The target was a cadherin domain of human Protocadherin Fat 4: GSSHYQAGVPEDAVVGSSVLQVAAADADEGTNADIRYRLQDEGTPFQMDPETGLITVREPLDFEARRQYSLTVQAMDRGVPSLTGRAEALIQLLDVNDNDPVV

The starting binder was an antibody Fv, its heavy (HC) and light (LC) chains each numbered sequentially: VH: QVQLVQSGAEVKKPGASVKVSCKAFGYTFTDSWIHWVRQAPGQGLEWVGWIFPILGNTNYAQKFQGRVTMTRDTSISTAYMELSRLRSDDTAVYYCARAHIQFPPLDIWGQGTMVTVSS VL: DIQMTQSPSSVSASVGDRVTIACRASESIRDNLNWYQQRPGKAPQLLIYAARFLESGVPSRFSGSGSGTDFTLTINSLQPEDFATYYCQQARLNPWTFGGGTKLEIK

The predicted pose of the binder on its target:
Amino acid sequence: GSSHYQAGVPEDAVVGSSVLQVAAADADEGTNADIRYRLQDEGTPFQMDPETGLITVREPLDFEARRQYSLTVQAMDRGVPSLTGRAEALIQLLDVNDNDPVV
Amino acid sequence: QVQLVQSGAEVKKPGASVKVSCKAFGYTFTDSWIHWVRQAPGQGLEWVGWIFPILGNTNYAQKFQGRVTMTRDTSISTAYMELSRLRSDDTAVYYCARAHIQFPPLDIWGQGTMVTVSS
Amino acid sequence: DIQMTQSPSSVSASVGDRVTIACRASESIRDNLNWYQQRPGKAPQLLIYAARFLESGVPSRFSGSGSGTDFTLTINSLQPEDFATYYCQQARLNPWTFGGGTKLEIK
Repeated sequence: GSSHYQAGVPEDAVVGSSVLQVAAADADEGTNADIRYRLQDEGTPFQMDPETGLITVREPLDFEARRQYSLTVQAMDRGVPSLTGRAEALIQLLDVNDNDPVV
Repeated sequence: QVQLVQSGAEVKKPGASVKVSCKAFGYTFTDSWIHWVRQAPGQGLEWVGWIFPILGNTNYAQKFQGRVTMTRDTSISTAYMELSRLRSDDTAVYYCARAHIQFPPLDIWGQGTMVTVSS
Repeated sequence: DIQMTQSPSSVSASVGDRVTIACRASESIRDNLNWYQQRPGKAPQLLIYAARFLESGVPSRFSGSGSGTDFTLTINSLQPEDFATYYCQQARLNPWTFGGGTKLEIK
């Protein structure tokens, strides 16, 4: 079935920071081991590792420019586009200045 | 048993403030978002906002900006919603609900807190 | 904000009937739609997520369908415990928004 995710990432996260791990809902050995992941969305500050499904920061983030991203992830069996599944990820940018200083 | 337990009913006069608590049990509080949703008598559900407990960040629906404050205390796994300058149309049941980072639907709801604002 | 329109606002049906409830989004939400059941005097409970998947413990007489802007909730063989109000909710973008609800009354 479809996977849906929601993650928060601070706007000051450095390039390369991990944001969200996407994975197929139930992996069989072999067939699911060949899953390739791709972000369908272009022009976002995120990138996706096609082998692991990890979303990371690709460019500096700017909360004032854009506060959230609704991304679609394609999961392709053996890299074949016609055998695709989809996942949805809502990524919220967190304004560091919006936090109360409470620890 | 995963659950959210809310504070008891409140009766307030217009202009006062109310603070509702929401204590989490049976799961790791910082692995989720806490959303607040209200329901006026006989009416539908209205989203108030969320808090992200690990960092304390919040997001409020525009109509509540300036009147709502959401906070949390991670040491006791508790979220709070405070609504100020209360009006009679703030009379509602206020729910907290969990959205897990790997399962964003609101899968666990508190029992609700009735807040009555009457002059 | 994404507006969610539910219809009908209420329906009266008999035990054993098939009931269909509609939900329309003001723009595409792909499959980011949840359904909640609220029994009288109780908190809402998650019923269906991602437009079509049943939450754990939900009877198979419930089903959801749709994508994009038009969605339906179907109850096959209505039971007395299904007397409740049903809400759809989009989860594509904040603010998350709910439909106005459909009250299901058992005749």

The site spanned the target's strands around H4–G8, Q68–T72 and E88–L94, together with adjoining loops. It was largely polar, with hydrophobic footholds at target L90 and L94. All structures and binding outcomes here are predictions, with no experimental measurement behind them. Each variant was made from the baseline, the best design up to that point.

HC I101→R/LC W96→Y versus the baseline gave a large predicted advantage to the baseline. HC I101 had formed a backbone hydrogen bond with target Q6, while LC W96 rested against target L90. The variant could not be placed reliably, and neither mutation could be blamed individually.

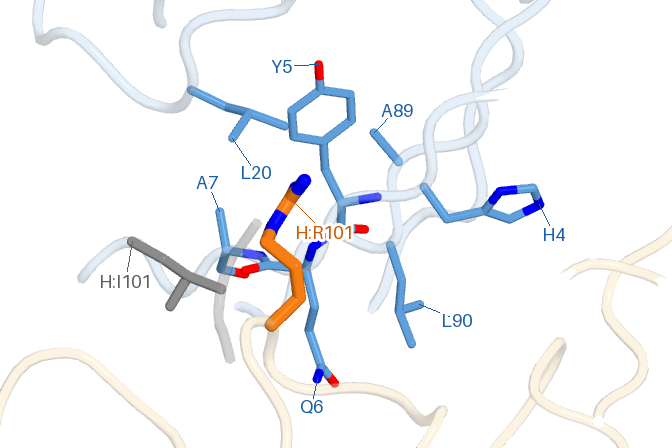
HC I101→R overlaid on the baseline pose near target Y5, Q6 and L20, with the old side chain gray, the new one orange and target residues blue. Only one of the repeated predictions is pictured each time, with dashes for its possible hydrogen bonds; the text goes by what most predictions agree on, which may be fewer bonds.

For HC L55→V/HC A99→L, the computed binding was far weaker. HC L55 had packed against target L94, and HC A99 had only grazed target Q6. Shortening the first side chain may have cost packing, and enlarging the second may have caused crowding, but no dependable complex emerged to settle the matter.

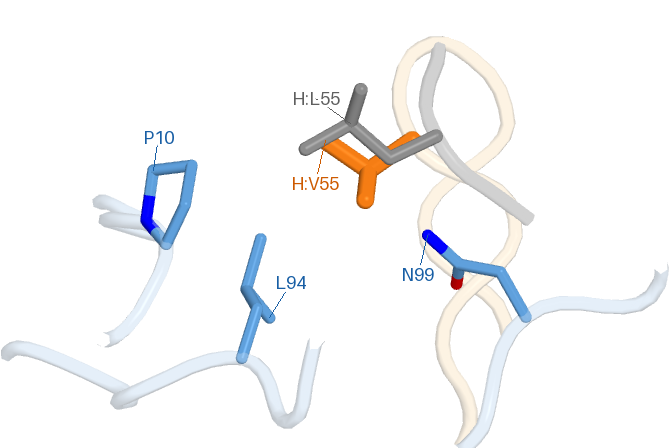
HC L55→V overlaid on the baseline pose near target P10, L94 and N99.

With HC L55→I alone in place, the binder was predicted to underperform the baseline severely, and its position became uncertain. Isoleucine matches leucine in size but, like valine, branches next to the backbone. That shape perhaps suited neither the CDR-H2 loop nor its contact with target L94.

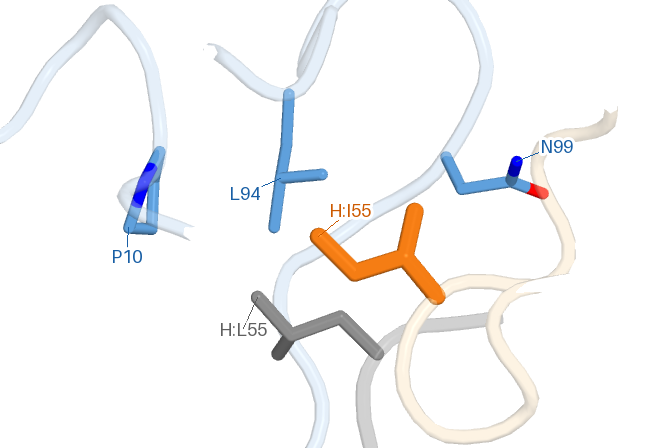
HC L55→I beside target P10, L94 and N99.

The LC R30→L/LC N94→R variant's engagement was expected to fade sharply. LC R30 had made a salt bridge with target E88 and hydrogen bonds to target S70 and T72, none of which a leucine side chain can supply. LC N94 had hydrogen-bonded to target Q68 and Q92. Losing the arginine network was a plausible cause, although the mutations were not separated and no trustworthy pose resulted.

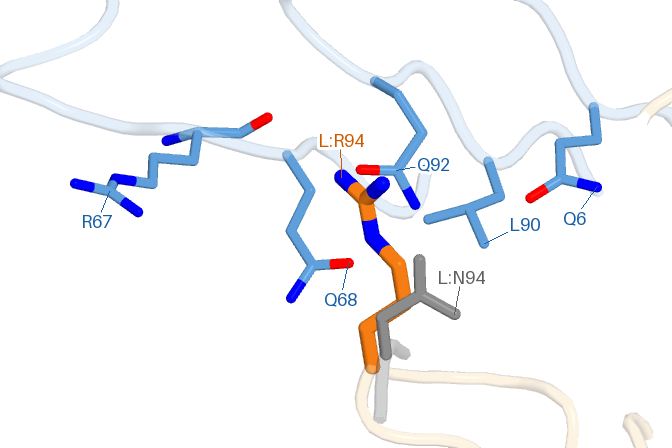
LC N94→R overlaid on the baseline pose near target Q68, L90 and Q92.

Set against the baseline, LC N94→Y showed superior modelled binding. Tyrosine kept the backbone hydrogen bond to target Q68, traded the bond to target Q92 for one to Q6, and packed against target Q6, L90 and Q92. A ring with a polar tip apparently suited this mixed surface, outweighing the loss of HC I101's bond to target Q6 and HC Q102's contact with target Y5. This variant became the baseline.

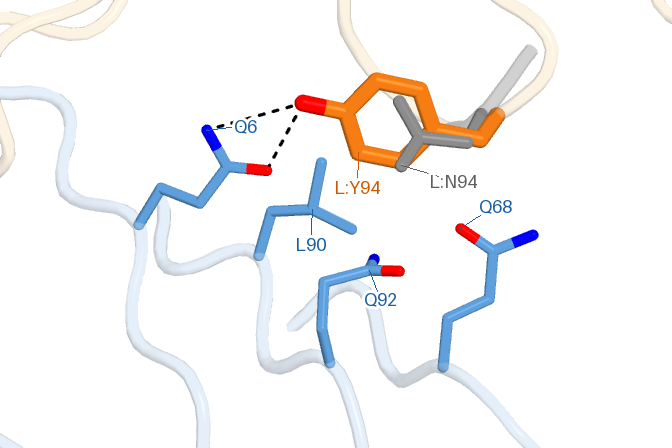
LC N94→Y among target Q6, Q68, L90 and Q92.

Between HC F52→L/HC I101→Q and the baseline, the predicted advantage went to the variant. The smaller HC L52 loosened its contact with target L94, but HC Q101 restored the backbone pairing with target Q6. HC Q102 again met target Y5, and HC N57 gained a hydrogen bond to target N99, while LC Y94 lost its packing against target Q6. A better seated CDR-H3 may have explained the gain, though neither mutation was tested alone. Both were carried forward.

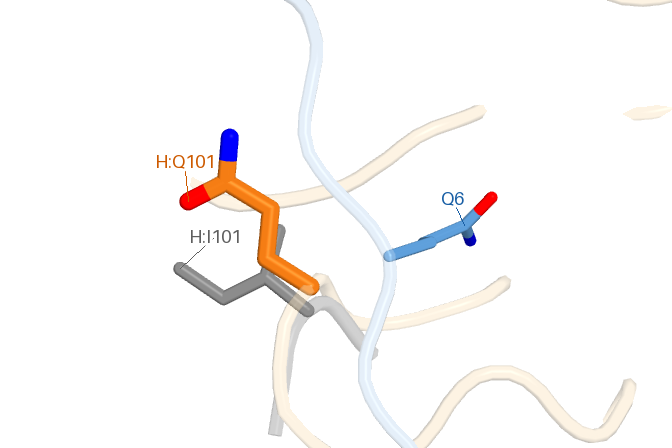
HC I101→Q beside target Q6.

Computed binding for HC A99→R/HC F103→L was much weaker, with no reliable placement. The original residues had only brushed target Q6 and H4, respectively, so direct contacts did not explain the loss. The mutations may instead have distorted CDR-H3.

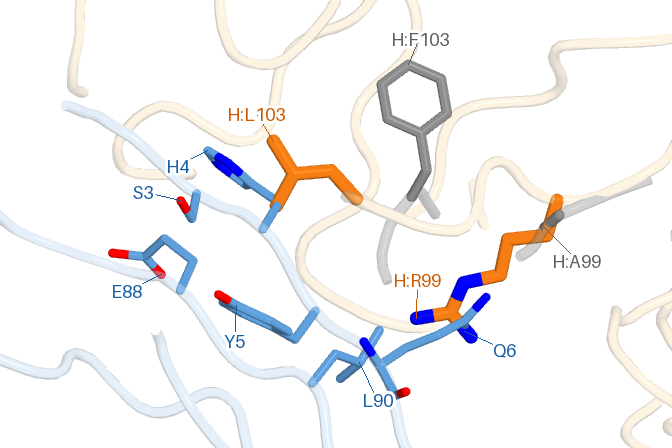
HC A99→R/HC F103→L overlaid on the baseline pose near target H4, Y5 and Q6.

Carrying HC W33→Q, the binder fell far short of the baseline in the prediction. The tryptophan had lain across target Q6, A7, G8 and Q92, and without it no convincing complex formed. A flexible amide probably could not replace a broad, flat ring against the strand.

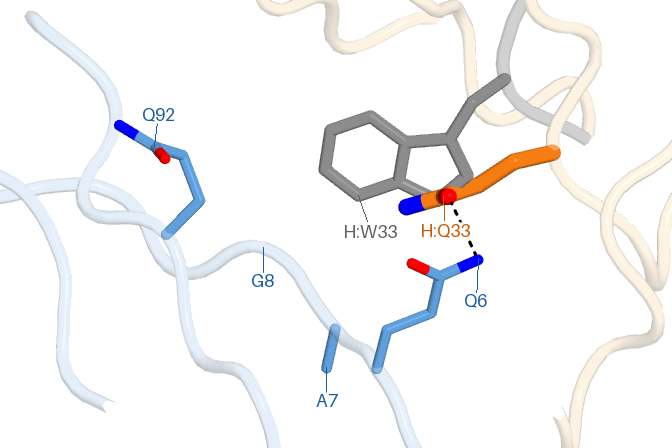
HC W33→Q beside target Q6, A7, G8 and Q92.

With HC P104→R/LC D31→G, modelled engagement dropped steeply and the pose was left unresolved. HC P104 had nestled against target H4, Y5 and Q6, and LC D31 had hydrogen-bonded to target H4. Removing the aspartate's charge near target E88 evidently did not compensate for disturbing these contacts or loosening the loops.

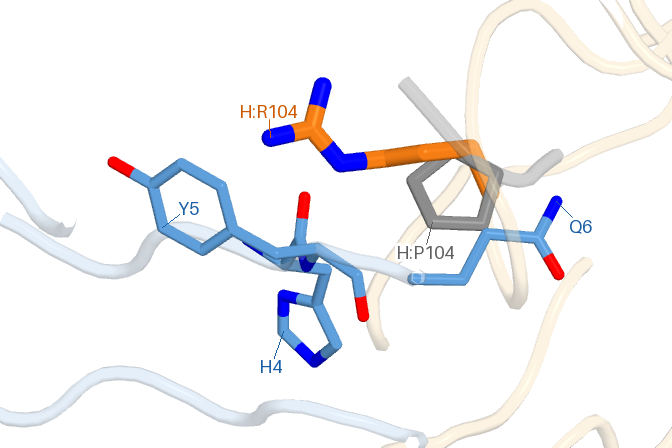
HC P104→R overlaid on the baseline pose near target H4, Y5 and Q6.

Compared with the baseline, LC F53→D/LC R92→L was superior in predicted binding. LC F53 had by then no persistent contact, and the aspartate only skimmed target G1 and S2. LC L92 retained the backbone hydrogen bond to target S70 and added packing against it. Either that packing or a more polar residue at the rim could have helped, and both mutations entered the baseline.

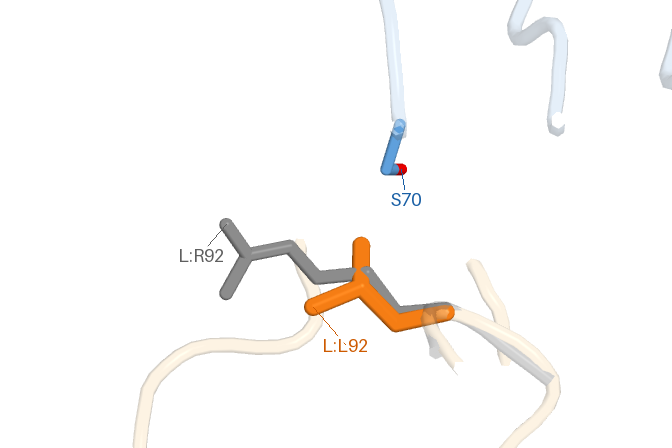
LC R92→L beside target S70.

HC W50→N/HC L55→N versus the baseline left a large computed advantage with the baseline. HC W50 had pressed against target Q92, while HC L55 lay loosely by target L94, D100, V102 and V103. The small polar replacements presumably removed too much nonpolar surface from CDR-H2, though the variant gave no clear arrangement to inspect.

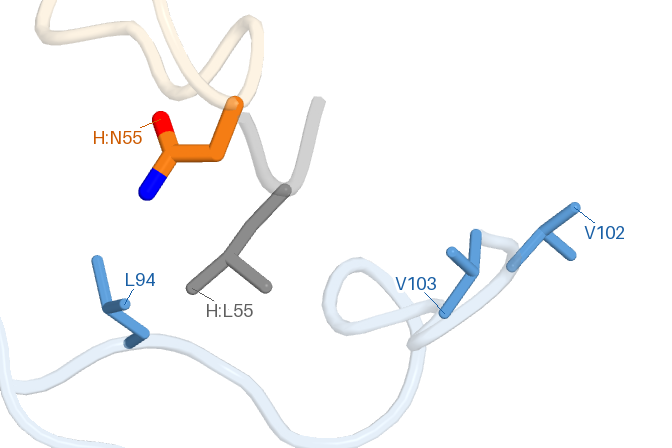
HC L55→N near target L94, V102 and V103.

For LC L92→V, computed binding was essentially unaltered, and leucine stayed. Valine kept the backbone bond to target S70 but lost the packing, suggesting that this packing contributed little.

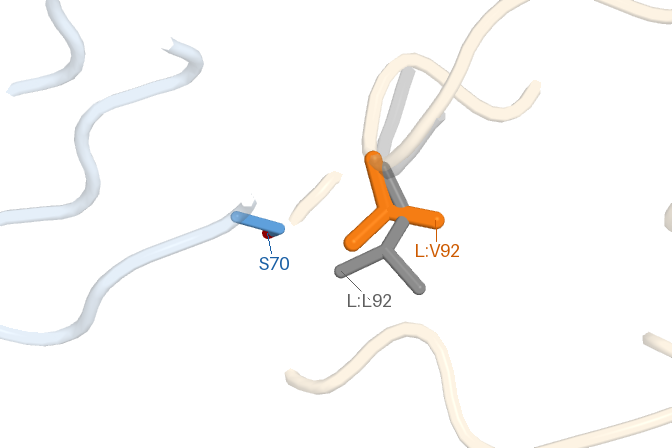
LC L92→V beside target S70.

With LC L93→I in place, the binder was predicted to roughly match the baseline, which was retained. Leucine had contacted target Q68 and S70, whereas isoleucine packed only against Q68. Side-chain packing at the serine again appeared dispensable.

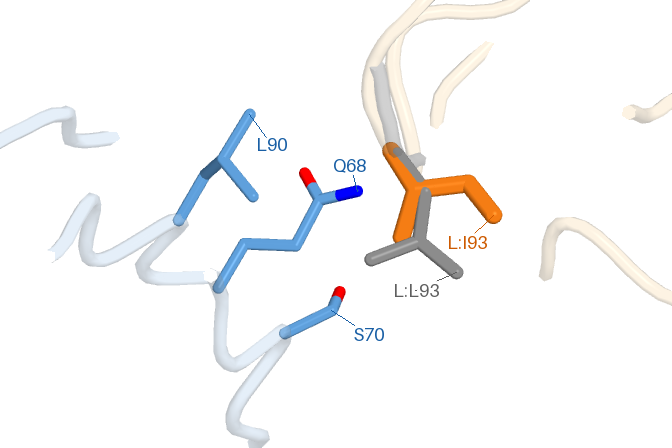
LC L93→I near target Q68, S70 and L90.

The HC I54→M/HC Q102→R variant's engagement was expected to remain about steady. Methionine gave up a marginal contact with target V103, and arginine lay against target Y5 as glutamine had, plausibly through the methylene groups both possess. Neither mutation was kept.

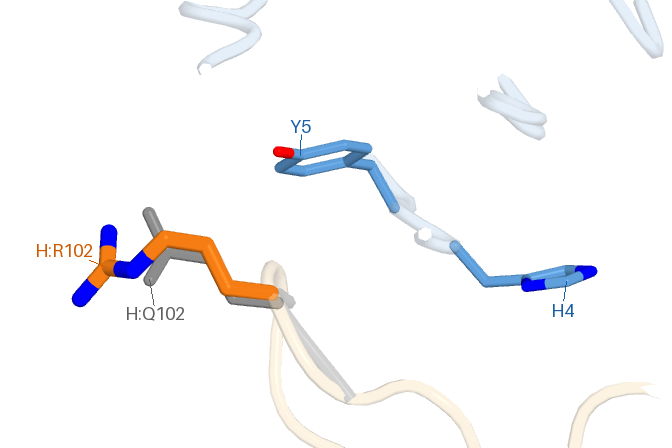
HC Q102→R beside target H4 and Y5.

Set against the baseline, HC L55→F was practically indistinguishable in modelled binding and was not adopted. The ring turned a glancing contact with target L94 into packing, and HC L52 also closed against that residue, without evident benefit. Phenylalanine, like leucine, is hydrophobic and unbranched at the β-carbon, which may explain why it was tolerated where isoleucine earlier was not.

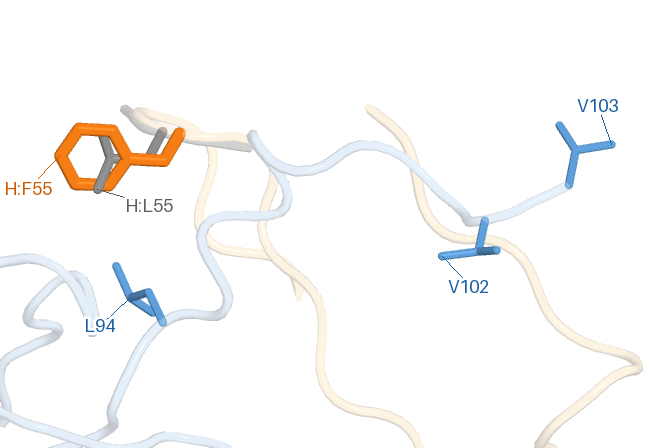
HC L55→F near target L94, V102 and V103.

Between HC Q101→V/LC A50→N and the baseline, the predicted advantage lay with the baseline. Valine preserved the backbone bond to target Q6 but lost the packing that glutamine had by then made against target L20. LC N50 formed hydrogen bonds to target S3 and H4, where alanine had made little contact. However, LC D31 lost its bonds to target S2 and H4, and HC Q102 left target Y5, so new contacts seemingly came at the expense of established ones.

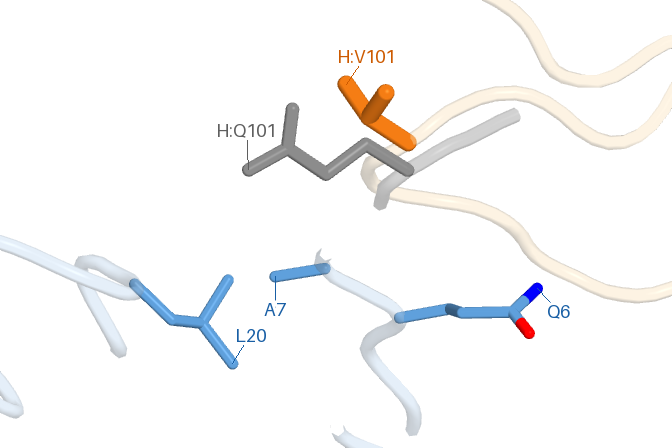
HC Q101→V near target Q6, A7 and L20.

Computed binding for HC W33→F was weaker. Phenylalanine still covered target Q6 and A7, and HC N59 gained a hydrogen bond to target Q92, but HC Q101 lost its packing against target L20. The milder penalty than with glutamine suggested that a smaller ring did part of tryptophan's job.

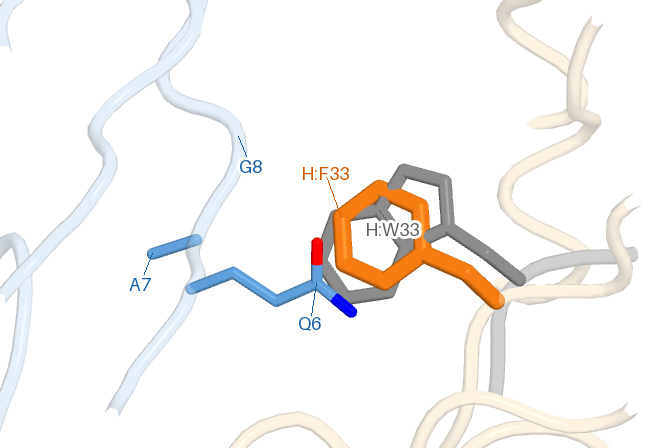
HC W33→F beside target Q6, A7 and G8.

The best design combined HC F52→L/HC I101→Q with LC F53→D/LC R92→L/LC N94→Y and was predicted to bind far better than the start: VH: QVQLVQSGAEVKKPGASVKVSCKAFGYTFTDSWIHWVRQAPGQGLEWVGWILPILGNTNYAQKFQGRVTMTRDTSISTAYMELSRLRSDDTAVYYCARAHQQFPPLDIWGQGTMVTVSS VL: DIQMTQSPSSVSASVGDRVTIACRASESIRDNLNWYQQRPGKAPQLLIYAARDLESGVPSRFSGSGSGTDFTLTINSLQPEDFATYYCQQALLYPWTFGGGTKLEIK

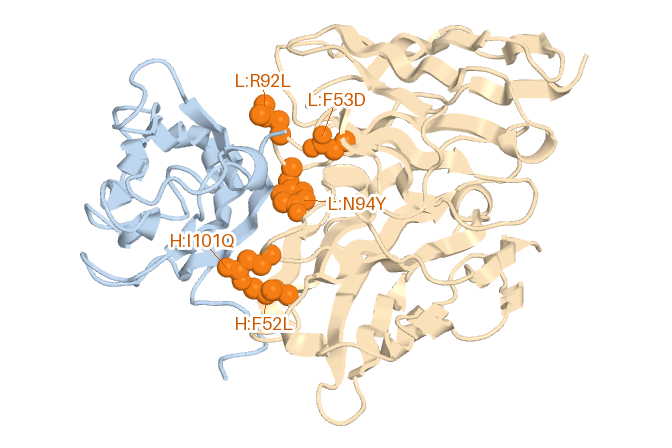
The final complex, with the target pale blue, the binder pale orange and side chains that differ from the start as orange spheres.

The predictions favored aromatic faces laid across this target's strands. The clearest cases were tryptophan at HC 33, over target Q6 and A7, and tyrosine at LC 94, reaching target Q6, L90 and Q92. Paired mutations gave less direct support for HC W50 against target Q92, HC Q101 pairing with the backbone of target Q6, HC P104 against target H4–Q6, and a positive LC R30 facing target E88. LC D31 and LC N32 completed the polar network around target H4.

HC 55 appeared to need a hydrophobic side chain without β-branching, whereas LC 92, LC 93 and HC 102 allowed some latitude. The predictions argued against shrinking HC W33 and, more tentatively, against bulk at HC 99 or arginine at HC 101, HC 104 or LC 94. Added contacts alone did not ensure better predicted binding.